Substitutions in a nanobody against the mannose transporter subunit IID of Bacillales

An aspartate is the most distinctive residue of this site: it brings a negative charge to a loop beside a largely uncharged helical surface. The target is the PTS mannose transporter subunit IID from Bacillales, part of a bacterial sugar-uptake system, and the sequence used may be one domain of it. The binder is a nanobody, a single antibody domain that reaches its target mainly through three loops, CDR1 to CDR3. The structures and the changes in binding described here were all computed; none was measured.

Target sequence: MIALIVATHGEFSREIVKSAEMIFGKQDNLETITFLPGEGIEELKEKYLLAMKHLDTSKGVLFMTDLFGGSPFNVAASVVLDHEEMEVITGTNLPMLVECFARRRTDDLKTLVPAISQTAIEGVKTLSGSLSLNEEEGDL

Starting nanobody sequence: QVQLVESGGGLVQAGGSLRLSCAASGFTISDDFSAWYRQAPGKEREWVAAISGSGSRTKYADSVKGRFTISRDNAKNTVYLQMNSLKPEDTAVYYCYVLSPGDYWGQGTQVTVSA

In silico complex, binder last:
Amino acid sequence: MIALIVATHGEFSREIVKSAEMIFGKQDNLETITFLPGEGIEELKEKYLLAMKHLDTSKGVLFMTDLFGGSPFNVAASVVLDHEEMEVITGTNLPMLVECFARRRTDDLKTLVPAISQTAIEGVKTLSGSLSLNEEEGDL
Amino acid sequence: QVQLVESGGGLVQAGGSLRLSCAASGFTISDDFSAWYRQAPGKEREWVAAISGSGSRTKYADSVKGRFTISRDNAKNTVYLQMNSLKPEDTAVYYCYVLSPGDYWGQGTQVTVSA
């Protein structure tokens, strides 16, 4: 199954994985990474490299991060650039993570990433109606 | 003081070329991951191109592959984006990013491609 590294500012990575496991069940081949106050980019990169040593990376690696352009994302991008079997996605939310748990055993990265991206967007709804930013802009 | 200064943007006709520059001062970019991003009006910022710290690996978004080239000149401490065969869809503010010492972003340079 595809290895997951869930990496975020602060403790969000740990807590959102706990929430997703409450919904879907306990997960193997997954690491949570925090980026804490006072930590630098070099420390964060070391955390990623150590996590990959503990994971089964033979089916690829997906970094799931919080903010586009934040340190967790940019350090992950620097790692992913050197590997074709790796990818990074931003905007991790609970629907995205649960869908990833459901699909990563059988999907490859090329199939998995577009699917969970769609699920993350579609998971944002209002009671009176829903409108995705991508749907309104015509950008899919 | 650490600074990233972008230049080379402007107005160009479709099919034309521009070369964007991102000059770093106060640090050396030769060991750092660098990338170009862009943001069109009303769109989310998107990744365009990246170059590894060693400069040995480059990667491009599918929309620009074969038309754009990222490069680095260590002697000038500068990252470049050569943009060829420009299309109106390439109209955006282009942002330089360098991973060290602290996730530096440039202020952006406007590229406008007229039909």

Residues are numbered sequentially along each chain. The aspartate is Asp82. Near it on the target lie the helical residues Asn74, Ala77, Ser78 and Leu81, with Ile41, Glu42 and Ser71 also in helices and Phe68 and Gly69 in a loop. Each mutant below was made from the working design, the best predicted binder up to that point.

1. Per the model, p.Phe33Tyr in CDR1 together with p.Asp103Glu in CDR3 probably boosted affinity for the target, and the pair entered the working design. The starting nanobody could not be placed credibly, so its old contacts are unknown. In the mutant, Tyr33 lay against the target's Ala77, Ser78 and Leu81, while Glu103 contacted Ile41 and hydrogen-bonded to Ser71. The two contributions cannot be separated.

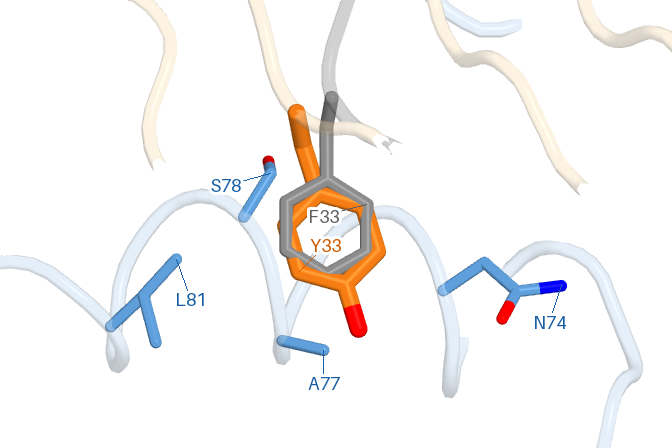
Close-up of p.Phe33Tyr with target residues Asn74, Ala77, Ser78 and Leu81; the old side chain is gray, the new one orange and the target blue. Each close-up shows one of several predicted models, with close polar atoms joined by dashes; some don't hold up in repeat predictions, and the text doesn't count them.

2. Consider p.Tyr33Gln, which tended to worsen predicted binding, and by a large margin; the working design kept Tyr33. The tyrosine had covered the target's Ala77, Ser78 and Leu81. With glutamine the model gave no trustworthy placement, so no replacement contacts can be read. Probably a polar, non-aromatic chain was a poor substitute on this mostly apolar patch.

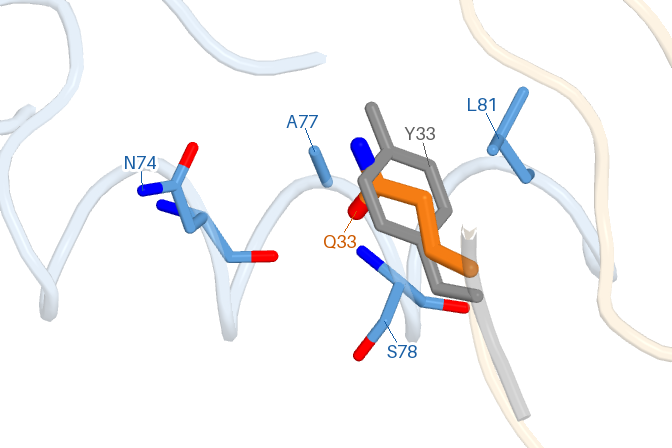
Close-up of p.Tyr33Gln with target residues Asn74, Ala77, Ser78 and Leu81.

3. Status of p.Tyr33Leu with p.Ile51Glu, in CDR1 and CDR2: predicted affinity diminished versus the working design, which stayed unchanged. Leu33 kept contact with the target's Ser78 but lost Ala77 and Leu81, perhaps because leucine is smaller than tyrosine. Residue 51 only grazed Leu81 before and after, so its share of the loss is unclear.

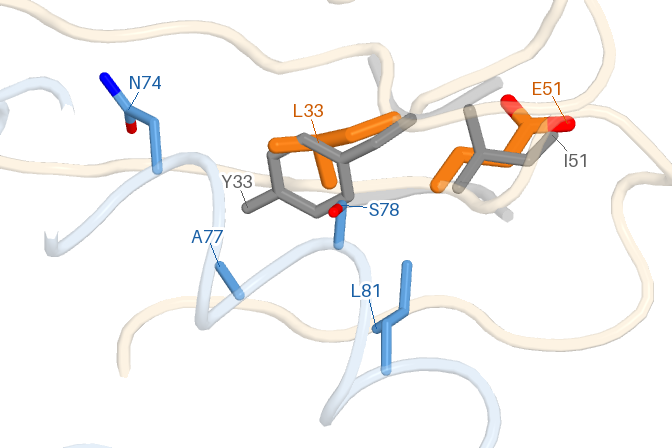
Close-up of p.Tyr33Leu and p.Ile51Glu with target residues Asn74, Ala77, Ser78 and Leu81.

4. It was through p.Tyr33Phe and p.Ile51Leu that the binder was next modified, and its predicted affinity for the target fell; neither substitution was kept. Phe33 touched the same three target residues as Tyr33, and Leu51 brushed Leu81 just as Ile51 had. A salt bridge between the binder's Asp32 and the target's Lys45 disappeared. Phenylalanine lacks tyrosine's hydroxyl, which may matter, but the contacts do not settle the cause.

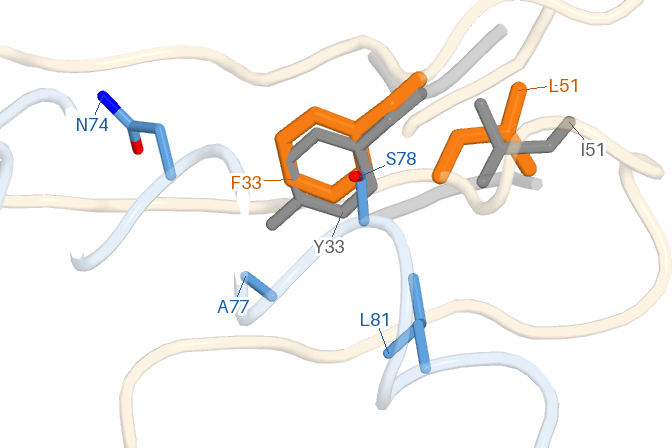
Close-up of p.Tyr33Phe and p.Ile51Leu with target residues Asn74, Ala77, Ser78 and Leu81.

5. For the p.Gly102Ser and p.Glu103Leu mutant, both changes in CDR3, we would expect binding to be far weaker than the working design's, which therefore stood. Gly102 had lightly touched the target's Ile41, and Glu103 had contacted Ile41 and Ser71, with a hydrogen bond to the latter. The mutant had no dependable placement. Leucine cannot replace glutamate's side-chain hydrogen bond, a likely part of the loss, though the serine may have contributed.

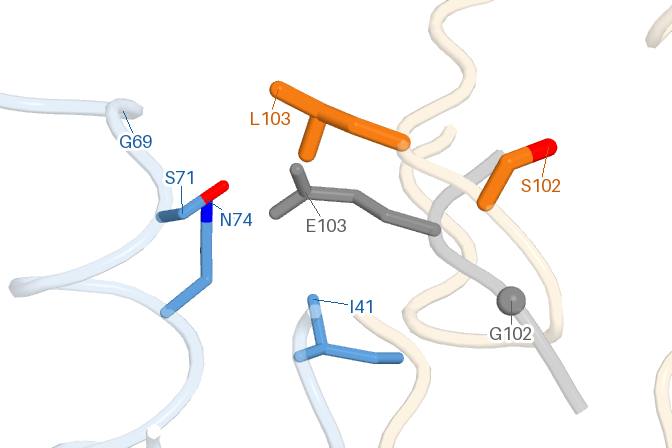
Close-up of p.Glu103Leu and p.Gly102Ser with target residues Ile41, Gly69, Ser71 and Asn74.

6. Per the model, p.Tyr33His in CDR1 probably lowered affinity for the target, and severely; Tyr33 remained in the working design. Its contacts with the target's Ala77, Ser78 and Leu81 had no reliable counterpart in the mutant. Histidine is aromatic but smaller and more polar than tyrosine, which plausibly suited this patch less well.

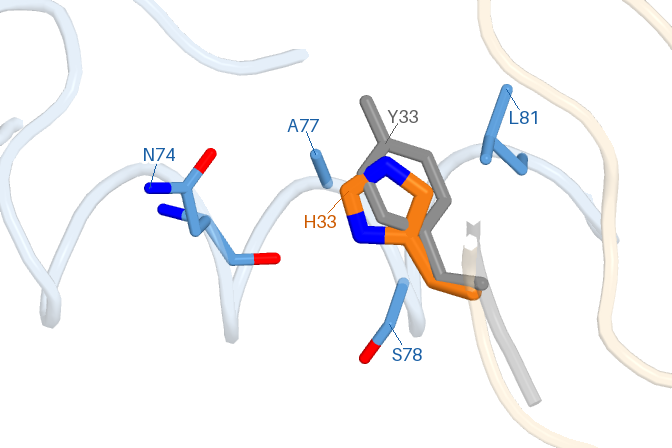
Close-up of p.Tyr33His with target residues Asn74, Ala77, Ser78 and Leu81.

7. Consider p.Ser30Glu with p.Asp32Lys, both in CDR1, which tended to worsen predicted binding and were not carried forward. Residue 30 had no lasting contact with the target in either version. Asp32 had formed a salt bridge with the target's Lys45; Lys32 formed none. Putting a positive charge where a negative one had faced a lysine probably hurt, although the pair was not split.

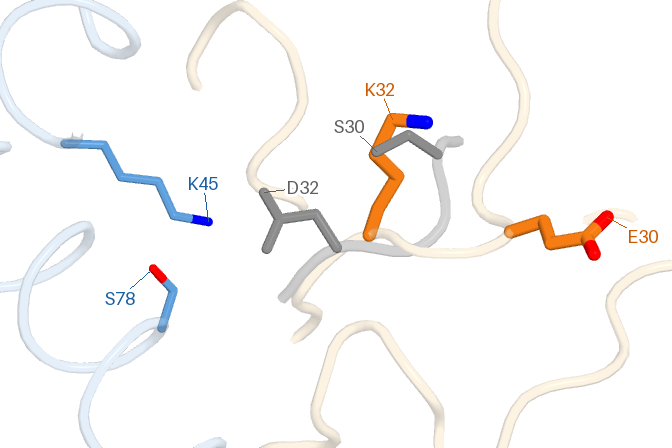
Close-up of p.Asp32Lys and p.Ser30Glu with target residues Lys45 and Ser78.

8. Status of p.Ser56Arg in CDR2 with p.Pro101Lys in CDR3: predicted affinity improved over the working design, and both were adopted. Arg56, like Ser56, had no stable contact with the target. Pro101 had grazed Glu42; Lys101 grazed Ile41 and Glu42, and its positive charge may have suited that glutamate. The gain came even though the salt bridge from Asp32 to the target's Lys45 was lost.

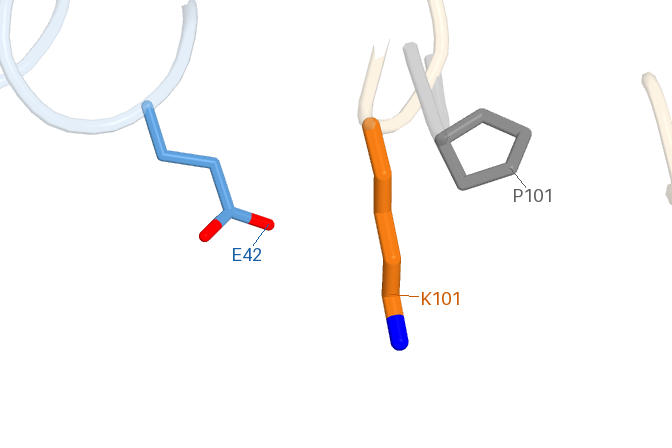
Close-up of p.Pro101Lys with target residue Glu42.

9. It was through p.Ser100Asn and p.Lys101Pro in CDR3 that the binder was altered, and its predicted affinity for the target fell, so Ser100 and Lys101 were retained. Ser100 had lightly touched the target's Ile41; Asn100 did not hold that contact. Pro101 kept only a marginal touch on Glu42. Removing the lysine's positive charge near that acid may have contributed. The binder's Arg57 gained contact with Leu81, without rescuing the prediction.

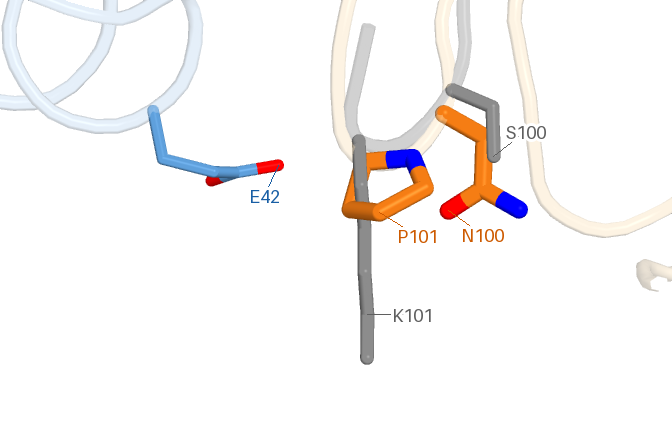
Close-up of p.Lys101Pro and p.Ser100Asn with target residue Glu42.

10. For the p.Tyr97Ser mutant, changed in CDR3, we would expect binding to be far weaker than the working design's, and Tyr97 was kept. The tyrosine had both lain against the target's Asn74 and hydrogen-bonded to it. Ser97 made only slight contact there, probably because it is much smaller. The binder's Leu99 moved into contact with Asn74, but this evidently did not compensate.

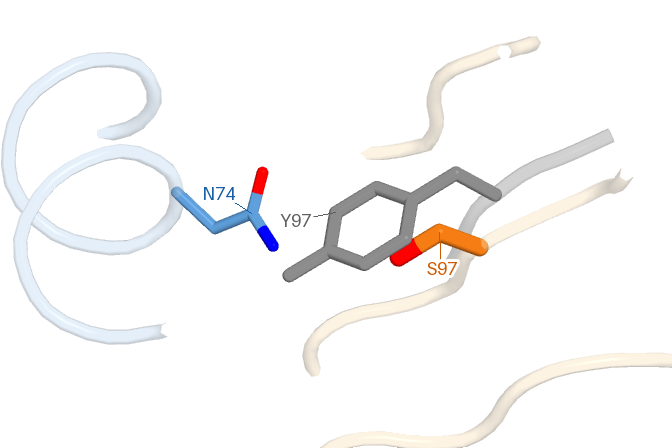
Close-up of p.Tyr97Ser with target residue Asn74.

11. Per the model, p.Arg57Pro in CDR2 probably lowered affinity for the target, leaving the working design as it was. Arg57 had contacted Asp82 and Glu84, formed a salt bridge with Glu84 and hydrogen-bonded to the backbone of Leu81. Pro57 retained only the contact with Asp82. Proline's uncharged, apolar side chain could not replace those polar interactions, a likely reason for the drop. Glu103 also lost a hydrogen bond to the target's Asn74, while Ala50 gained contact with Leu81.

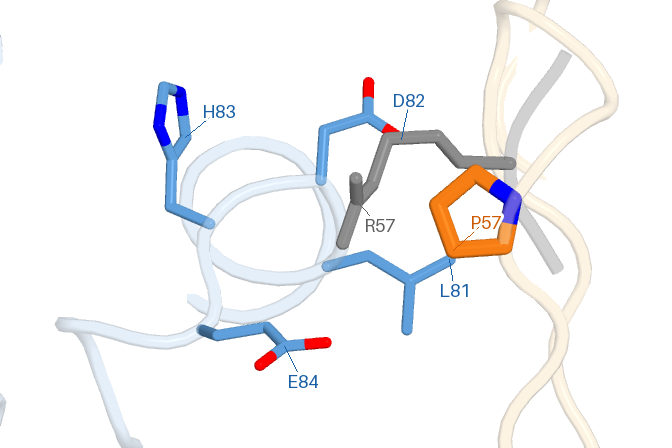
Close-up of p.Arg57Pro with target residues Leu81, Asp82, His83 and Glu84.

12. Consider p.Ser52Asp in CDR2 with p.Gly102Ser in CDR3, which tended to worsen predicted binding; neither was retained. Ser52 had rested on the target's Leu81. Asp52 instead sat near Asp82, where two negative charges would be expected to repel. Residue 102 touched Ile41 lightly in both versions, so its contacts do not reveal whether it shared the blame.

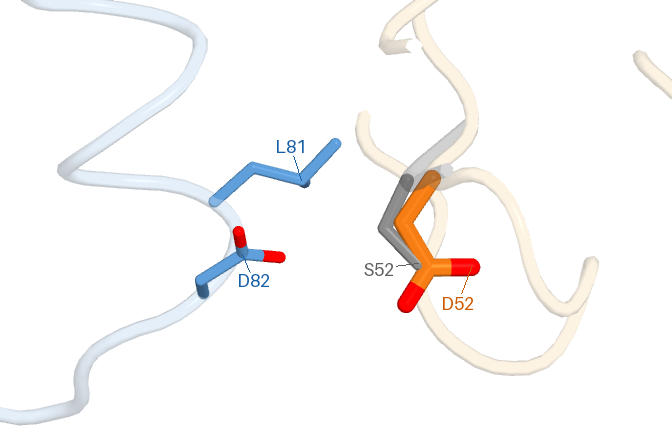
Close-up of p.Ser52Asp with target residues Leu81 and Asp82.

13. Status of p.Ala50Gly in CDR2 with p.Tyr97His in CDR3: predicted affinity greatly diminished versus the working design, which was unchanged. Residue 50 barely met the target's Leu81 either way. His97 still lay against Asn74 but lacked Tyr97's hydrogen bond, a plausible part of the loss. Asp32 regained its salt bridge with Lys45 and Arg57 reached Leu81, while Glu103 lost its contact with Ser71.

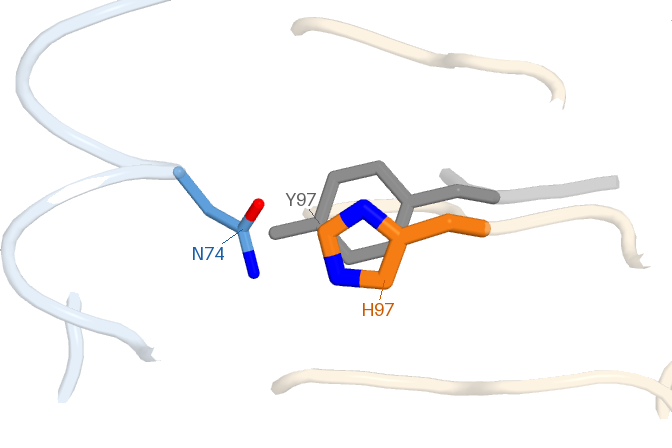
Close-up of p.Tyr97His with target residue Asn74.

14. It was through p.Arg57Ser in CDR2 that the binder was modified, and its predicted affinity for the target rose; Ser57 joined the working design. Arg57's links to the target's Glu84 and the backbone of Leu81 were gone. Ser57 instead contacted Leu81 and Asp82 and hydrogen-bonded to Asp82, as did the binder's Ser54. A small polar side chain probably suited this spot. The gain outweighed the loss of Tyr37's contact with Phe68 and Glu103's hydrogen bond to Asn74.

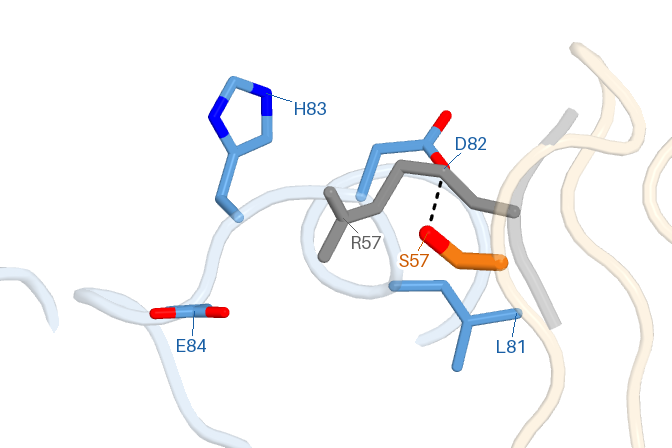
Close-up of p.Arg57Ser with target residues Leu81, Asp82, His83 and Glu84.

15. For the p.Asp32Gln and p.Gly102Ala mutant, changed in CDR1 and CDR3, we would expect binding to be stronger than the working design's, and both substitutions were carried forward. Residue 32 had no stable target contact before or after. Residue 102 touched the target's Ile41 lightly in both cases. Alanine's small apolar side chain may suit Ile41, but the contacts do not really explain the gain.

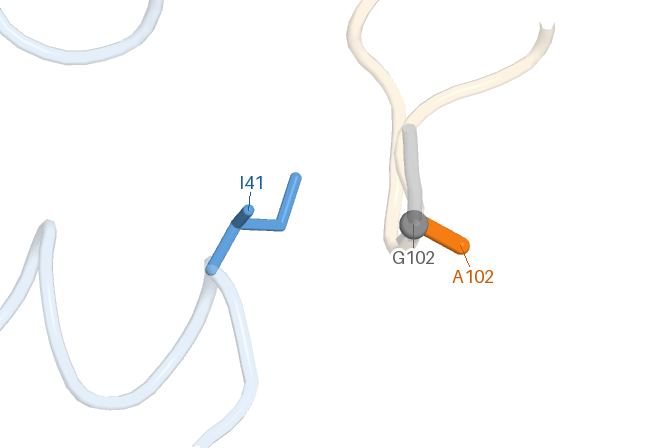
Close-up of p.Gly102Ala with target residue Ile41.

16. Per the model, p.Ser54Asp in CDR2 with p.Tyr97Gly in CDR3 probably lowered affinity for the target, by a large margin, and the working design stood. Ser54 had hydrogen-bonded to the target's Asp82, and Tyr97 had lain against Asn74. The mutant could not be placed with confidence. An added negative charge near Asp82 and the loss of the tyrosine side chain are both plausible causes, which this mutant cannot separate.

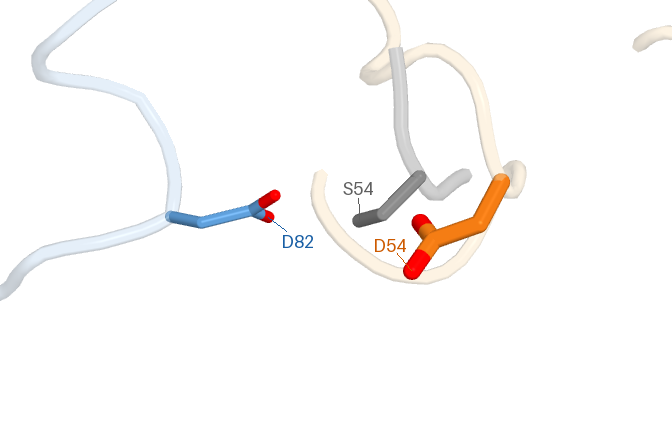
Close-up of p.Ser54Asp, laid onto the earlier design's pose, with target residue Asp82.

The best design overall was the mutant from paragraph 15, predicted to bind far more strongly than the starting nanobody, through an interface modelled with moderate confidence.

Final nanobody sequence: QVQLVESGGGLVQAGGSLRLSCAASGFTISDQYSAWYRQAPGKEREWVAAISGSGRSTKYADSVKGRFTISRDNAKNTVYLQMNSLKPEDTAVYYCYVLSKAEYWGQGTQVTVSA

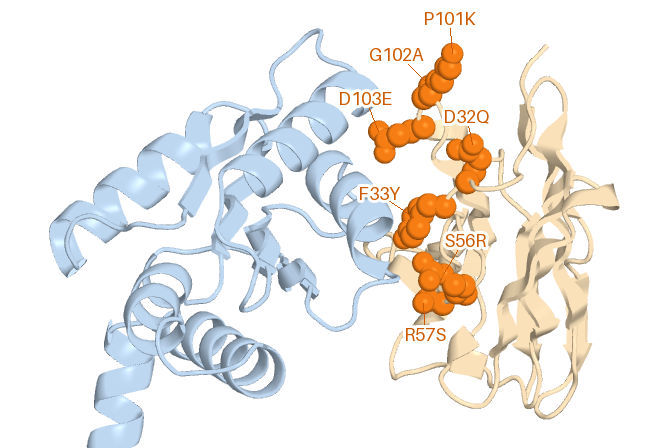
The whole final complex, with the target pale blue, the binder pale orange and the side chains that differ from the start shown as orange spheres.

For this target, the predictions favor a binder with tyrosine at position 33, over the target's Ala77, Ser78 and Leu81; glutamine and histidine there fared far worse. They also favor tyrosine at 97 against Asn74: serine alone was very costly, and histidine and glycine did badly in combinations. Around Asp82, small polar residues suit positions 52, 54 and 57, and in the final model Arg56 adds a salt bridge to it. Acids at 52 or 54 are best avoided, though each was modelled only alongside another change. At 57, serine was favored over arginine, and arginine over proline.

Glutamate at 103, reaching Ile41 and Ser71, lysine at 101 near Glu42, and alanine at 102 also look favorable, but those lessons rest on paired substitutions and are less certain. So does the case for glutamine at 32, where lysine, facing the target's Lys45, looked unfavorable.